# Design review: a nanobody against an acyl carrier protein

The nanobody covered a largely hydrophobic helical face of the acyl carrier protein from Fructilactobacillus fructivorans, along with the acidic loop that follows it. All structures and binding changes described here were computed, not measured at the bench.

Target sequence: MDREIVFKKVAEITSNRFKVPVDKVTDDLNFTNDLGADFIDMAGFIVELEDEFGDVFTSENTENISDVSDLVDVIIRDTDPKSKKHISKK

Starting nanobody: QVQLQESGGGLVQAGGSLRLSCAASGHLTLRTVIGWFRQAPGKEREFVGAILFYLGFTSYADSVKDRFTISRDNAKNTVYLEMNNLKPEDTAVYYCAAVRATGESVEPPGLWDYWGQGTQVTVSS

Computed backbone of the complex, before any changes:
């Protein structure tokens, strides 16, 4: 997947969910420090992300996901568009 | 399609520390929540805390939030419960559990789809 396309979609979801102008959603926007996100905020956010991108699988992610760039990179690396169809049929 | 195995339980003196492990396998995604529950004799299973597996955000029951820490090791697909300043009231069978996030509360045990077999923690005074 094209990183710019993924970033735009993540930025739109972030903007809508956290009430931030989309042009202020940058690669280094930090979910805890800049948005004050807690467990419930992020749980709801990730539900929307997986509705958009499908299942994001990784067995070897050793880094914490703290900012938008981290999340975009994980989505690009680990997303399988076909898994979206399998999830929707459950 | 998530399998869970707890380990690390045992007997510990009050004021001591213990670290439990929950090895997870199967269908793990960004949406996976791993949680810890405990059940003392004669009591109902109660929520201890939870972690968004990949994102690392945690939530804790009020009774343990300043003494217990949940962490994970993604390379090993393992979640940890680090218990400090243990009290006799912490004596219970500890279970790890898994659910796909819905954005709602995760505290009710009935919402959780997958469970480990449990590990006993006994805190002596």
């Amino acid at each position: 997947m094209d990183r710019e396309i993924v970033f735009k979609k993540v930025a739109e979801i972030t903007s809508n969910r956290f009430k931030v102008p989309v042009d202020k959603v940058t690669d280094d926007l930090n979910f805890t420090n800049d948005l004050g996100a807690d467990f419930i905020d992020m749980a709801g956010f990730i539900v929307e992300l997986e509705d958009e991108f499908g299942d994001v699988f990784t067995s070897e992610n050793t880094e914490n996901i703290s900012d938008v760039s981290d999340l975009v990179d994980v989505i690009i690396r680990d997303t399988d568009p076909k898994s979206k169809k399998h999830i929707s049929k459950k | 399609q998530v399998q869970l195995q707890e380990s690390g339980g045992g007997l510990v003196q009050a004021g001591g520390s213990l670290r439990l492990s929950c090895a997870a396998s199967g269908h793990l995604t960004l949406r996976t929540v791993i949680g810890w529950f405990r059940q003392a004799p004669g009591k109902e299973r109660e929520f201890v805390g939870a972690i968004l597996f990949y994102l690392g955000f945690t939530s804790y029951a009020d009774s343990v939030k300043d003494r217990f820490t949940i962490s994970r090791d993604n390379a090993k697909n393992t979640v940890y419960l680090e218990m400090n300043n243990l009290k006799p009231e912490d004596t219970a069978v500890y279970y790890c559990a898994a659910v796909r996030a819905t954005g709602e509360s995760v505290e009710p045990p009935g919402l959780w789809d997958y469970w480990g077999q449990g590990t006993q923690v006994t805190v002596s005074s």

Numbering is sequential along each chain, not an antibody scheme, and residues belong to the binder unless marked as the target's. At the start, V33, A50, L52, F57, S59 and V106 surrounded target F39, while L55 in CDR2 lay against target M42, I46 and I65. CDR1 met the end of the helix and the loop beyond, and R100 in CDR3 formed salt bridges with target E50 and D55.

## Candidate 1

The predicted annotation for F to V at position 57 was affinity-neutral. In CDR2, the phenylalanine had rested against target A37, D38, F39 and M42, and valine kept all but A37. A small hydrophobic side chain apparently sufficed here. The starting design remained the current lead.

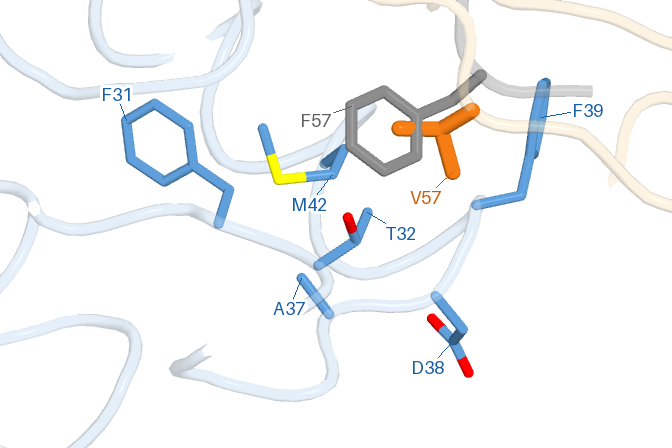
F to V at position 57, with the old side chain gray, the new one orange and target residues, including A37, D38, F39 and M42, blue. Each close-up shows one of several predicted models, with close polar atoms joined by dashes; the description keeps to bonds found in a majority of the models.

## Candidate 2

Provided L to F at position 28, I to V at position 51, F to Y at position 53 and F to V at position 57 were all present, the binder's hold was predicted to tighten. F28 in CDR1 only grazed target V56, F57 and T58. In CDR2, position 51 still just brushed target F39, position 53 made no lasting contact, and V57 again gave up target A37.

Nearby, Y54 gained a hydrogen bond to target T58 and a backbone pairing with target I65. Better seating of CDR2 may explain the gain, though no single replacement could be credited. This candidate became the current lead.

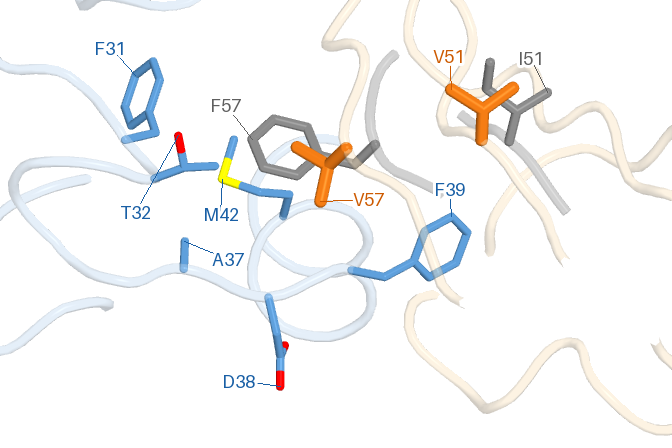
F to V at position 57 and I to V at position 51, with target D38, F39 and M42.

## Candidate 3

When L to S at position 52 and G to K at position 103 were introduced, the prediction was far looser binding. L52 had covered target F39 and M42, and G103 in CDR3 had skimmed target I40, A43, G44 and V47. The candidate could not be placed reliably, so its contacts were unknown. Serine may have left the hydrophobic patch uncovered, or lysine may have crowded the helix. Neither was kept.

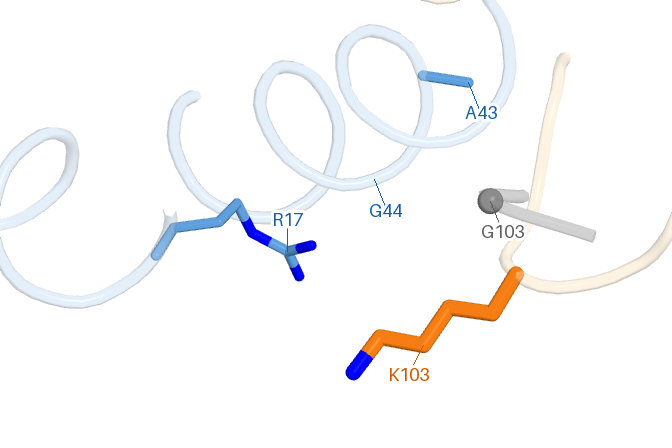
G to K at position 103, laid onto the earlier design's pose, with target R17, A43 and G44.

## Candidate 4

Relative to the current lead, G to D at position 56 seemed to leave predicted complex formation about the same. The CDR2 glycine had no regular partner, whereas aspartate hydrogen-bonded to target N64. The bond may only have repaid the cost of taking a charged group partly out of water. Glycine stayed.

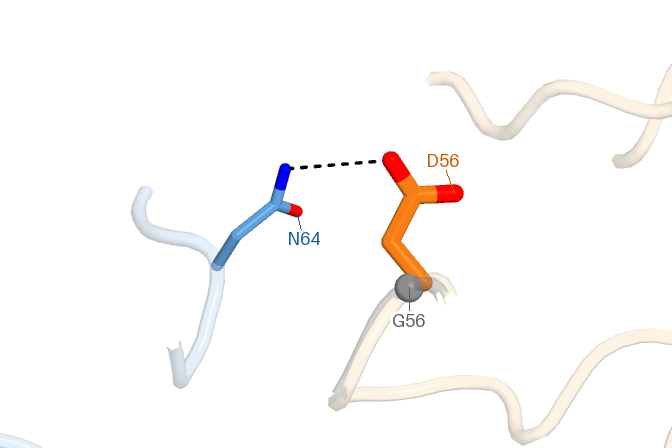
G to D at position 56, with target N64.

## Candidate 5

Modelled next were L to F at position 55 and S to E at position 105, which appeared to enhance binding. L55 had touched target I46 and I65, and the larger ring also reached target M42 and L71. L52 gained contact with target I46, and Y54 with target I65. Position 105 in CDR3 only brushed target I40 before and after.

Fuller occupation of a hydrophobic pocket was the likelier explanation, although neither replacement was tested alone. Both entered the current lead.

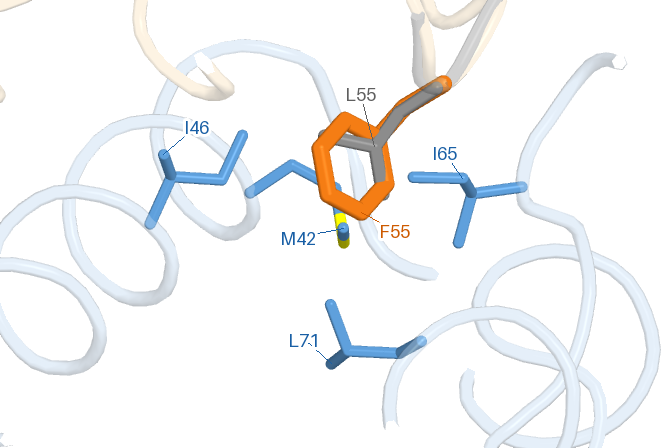
L to F at position 55, with target M42, I46, I65 and L71.

## Candidate 6

Together, Y to I at position 54 and F to S at position 55 were computed to be affinity-reducing. Y54 had lain along target T58, T62 and I65, hydrogen-bonding to T58 and pairing backbones with I65. Isoleucine retained only packing against target I65. Serine lost the ring's contacts with target I46 and L71 and scarcely reached M42 and I65. Both smaller side chains probably left surface uncovered, and the current lead stood.

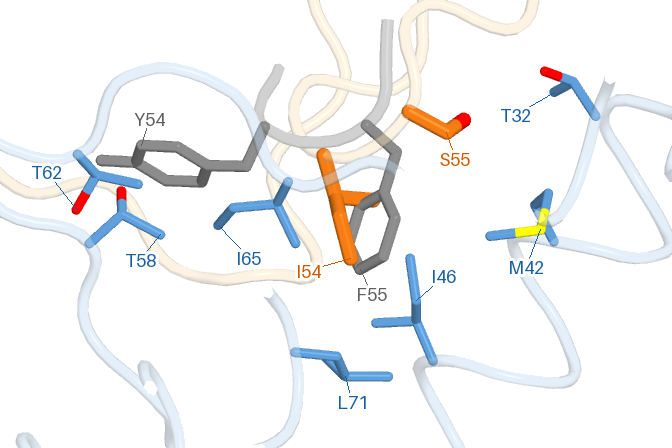
Y to I at position 54 and F to S at position 55, with target M42, I46, T58, T62, I65 and L71.

## Candidate 7

With V to F at position 57 in place, the binder's grip was expected to hold. The restored ring added target F31, T32 and A37 but left F39, and framework R72 lost a hydrogen bond to the backbone of target T62. As in candidate 1, the ring's wider reach brought no clear advantage, so valine stayed.

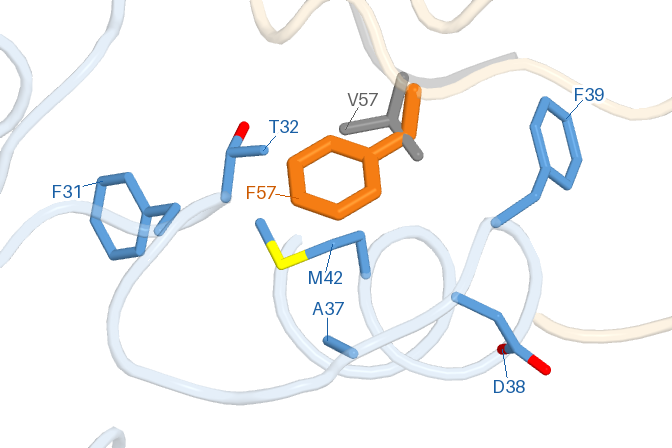
V to F at position 57, with target F31, T32, A37, D38, F39 and M42.

## Candidate 8

Introducing T to Q at position 29 gave tighter predicted binding. In CDR1, threonine had hydrogen-bonded to target E50, while glutamine bonded to both E50 and D55, probably because its longer amide side chain could span the two acids. L30 gained contact with target I46, and framework N77 with target N61.

The gain came despite the loss of the L30 backbone bond to target E50 and of the R100 salt bridges to target E50 and D55. This candidate became the current lead.

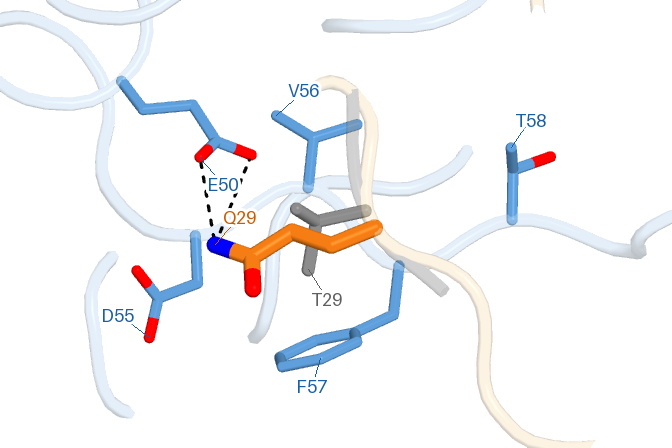
T to Q at position 29, with target E50, D55, V56 and F57.

## Candidate 9

Compared with the current lead, L to I at position 52 with V to W at position 106 seemed to disfavor the modelled complex. Isoleucine met the same target residues as leucine: F39, M42, A43 and I46. Tryptophan in CDR3 kept target F39 and added I40. Elsewhere, contacts were traded, with L30 losing target I46 but regaining its backbone bond to target E50. The contacts did not clearly explain the decline, and both replacements were dropped.

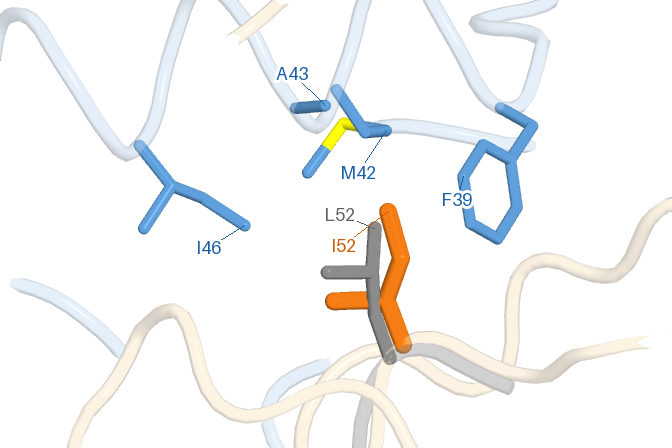
L to I at position 52, with target F39, M42, A43 and I46.

## Candidate 10

This model combined F to L at position 28, Q to T at position 29, Y to F at position 53 and F to L at position 55, and predicted binding was severely impaired. In the current lead, F28 by now paired backbones with target T58, Y53 hydrogen-bonded to the backbone of target E60, and both leaned on that glutamate.

Returning to the starting residues removed those contacts, along with the Q29 hydrogen bonds and the reach of F55 to target F31, M42 and L71. The R100 salt bridges came back but evidently could not compensate. The current lead was retained.

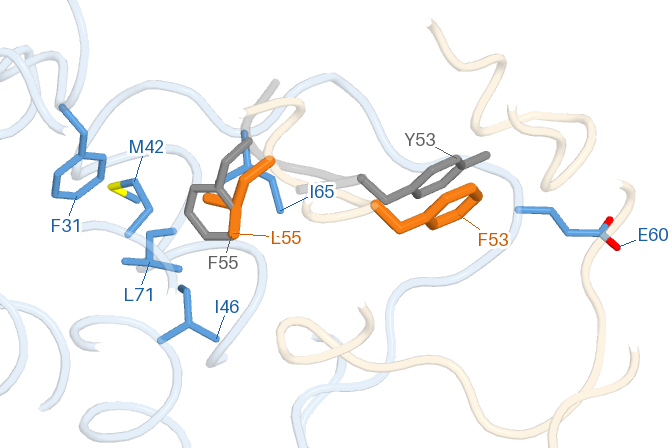
F to L at position 55 and Y to F at position 53, with target F31, M42, I46, E60, I65 and L71.

## Candidate 11

For A to I at position 50 with L to F at position 52, the computed annotation was strongly affinity-reducing. I50 still met target F39, and F52 kept all of leucine's partners. However, Q29 lost its bonds to target E50 and D55, and L30 lost target I46. Extra bulk in CDR2 may have shifted the binder enough to disturb CDR1. Neither replacement was carried forward.

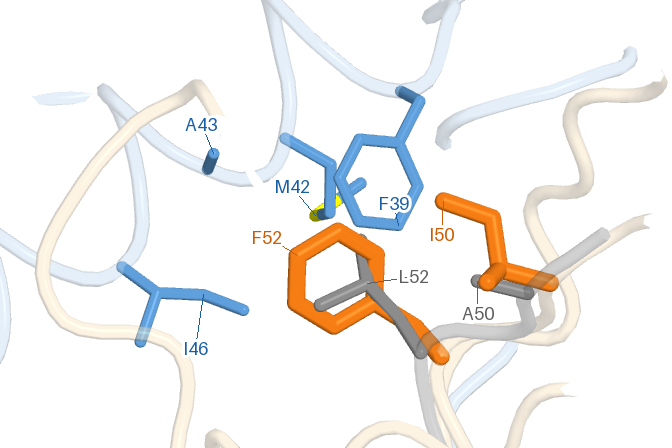
L to F at position 52 and A to I at position 50, with target F39, M42, A43 and I46.

## Candidate 12

Given Y to F at position 53, Y to D at position 54, V to I at position 57 and T to N at position 58, the binder's hold was predicted to loosen. F53, lacking the hydroxyl, lost the bond to target E60. D54 kept the backbone pairing with target I65, bonded to target S59 and touched E63, but gave up tyrosine's broad coverage of the loop. I57 added target T32, and position 58 stayed marginal.

Q29 also lost its bonds to target E50 and D55. Reduced contact along the loop was a plausible cause, and the current lead stood.

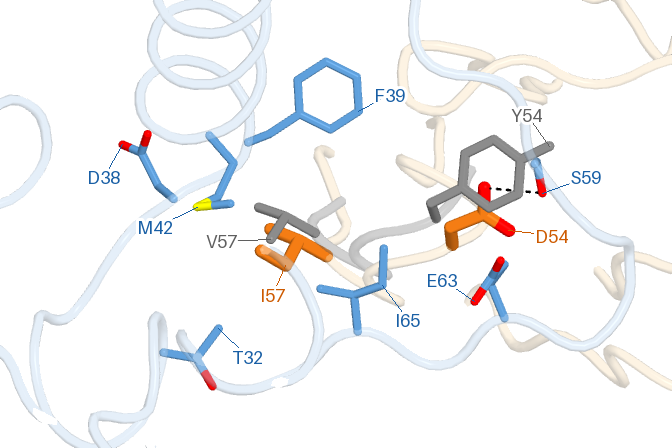
Y to D at position 54 and V to I at position 57, with target T32, F39, M42, S59, E63 and I65.

## Candidate 13

When F to L at position 28, Q to T at position 29, F to L at position 55 and V to F at position 57 were introduced, computed binding was much looser. L28 lost the backbone pairing with target T58, and T29 bonded to target E50 but not D55. L55 reached only target I46 and I65, and binder F57 only target F39 and M42.

R31 also lost its salt bridge to target E50, and Y54 its backbone bond to target I65. Since the exchange at position 57 had been neutral alone, the other reversions were the likelier cause. None was kept.

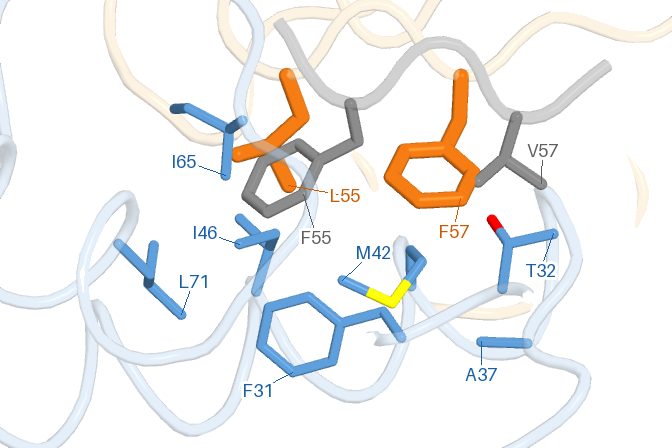
V to F at position 57 and F to L at position 55, with target F31, M42, I46, I65 and L71.

## Candidate 14

Relative to the current lead, L to F at position 52 alone was predicted to disfavor complex formation. The ring kept target F39, M42, A43 and I46, yet Q29 lost its bond to target E50 and L30 lost target I46. This supported the idea that bulk here unsettled CDR1. The steeper fall in candidate 11 suggested that isoleucine at position 50 had added to the cost. Leucine stayed.

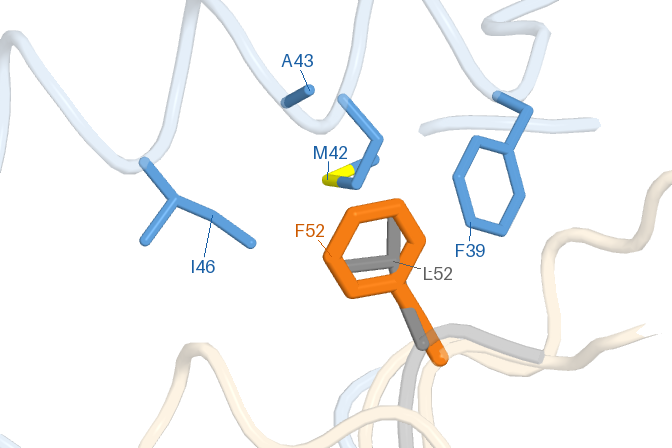
L to F at position 52, with target F39, M42, A43 and I46.

## Candidate 15

Modelled here were R to N at position 31 and V to P at position 106, which appeared to impair binding. R31 had lain across target V47 and formed a salt bridge with E50, whereas the shorter, neutral asparagine lost V47 and hydrogen-bonded to E50. Proline still touched target F39.

Q29 lost its bond to target E50, while the R100 salt bridges returned. Either the lost charge or a more constrained CDR3 could have been responsible. The current lead was unchanged.

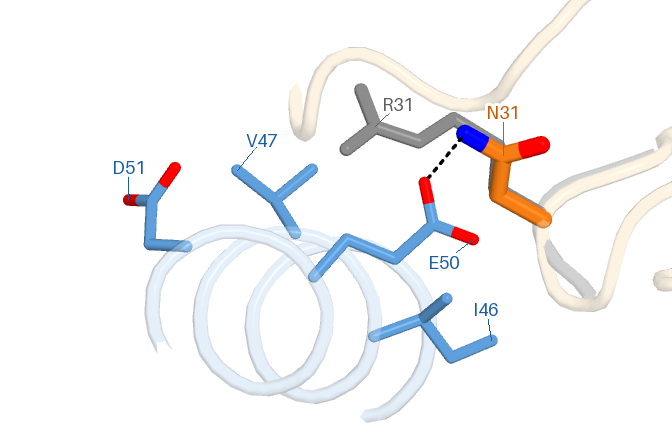
R to N at position 31, with target I46, V47, E50 and D51.

## Candidate 16

The set of F to L at position 28, Q to T at position 29, Y to I at position 54 and F to L at position 55 was predicted to be strongly affinity-reducing. L28 lost the backbone pairing with target T58, and T29 lacked the bond to target D55. I54 retained only packing against target T58, and L55 only against target I46 and I65. New bonds from H27 to target D55 and from R100 to target E50 apparently could not offset thinner contact in both CDR1 and CDR2. The candidate was set aside.

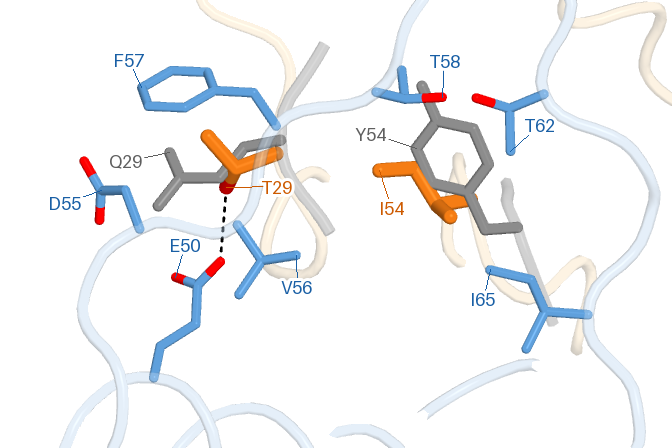
Y to I at position 54 and Q to T at position 29, with target E50, D55, T58, T62 and I65.

## The final design

Candidate 8 was the best overall, with a confidently modelled interface and far better predicted binding than the start. It carried F28, V51, Y53 and V57 from candidate 2, F55 and E105 from candidate 5, and its own Q29.

Final sequence: QVQLQESGGGLVQAGGSLRLSCAASGHFQLRTVIGWFRQAPGKEREFVGAVLYYFGVTSYADSVKDRFTISRDNAKNTVYLEMNNLKPEDTAVYYCAAVRATGEEVEPPGLWDYWGQGTQVTVSS

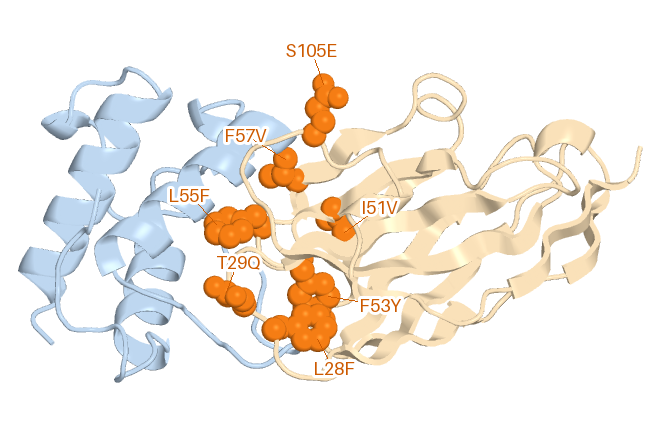
The whole final complex, with the target pale blue, the binder pale orange and side chains that differ from the start as orange spheres.

## What the predictions favored

On the hydrophobic face, the predictions favored phenylalanine at position 55, reaching target F31, M42, I46, I65 and L71. Around target F39 they favored modest nonpolar side chains: leucine at 52, alanine at 50 and valine at 106. Position 57 accepted valine or phenylalanine.

At target E50 and D55, they favored glutamine at position 29, the only gain traced to a single replacement, with arginine nearby at 31. Along target T58 to I65, the preferred design placed phenylalanine at 28 and tyrosines at 53 and 54, supported by framework R72, N74 and N77. The evidence for these aromatic residues, as for positions 31, 50, 55 and 106, came from combined replacements.

The predictions argued against adding bulk at positions 50 and 52, and against combinations that shrank the aromatic residues at 28, 54 and 55. They also gave little reason to chase an isolated polar contact, since the D56 hydrogen bond brought no clear gain and the R100 salt bridges were dispensable.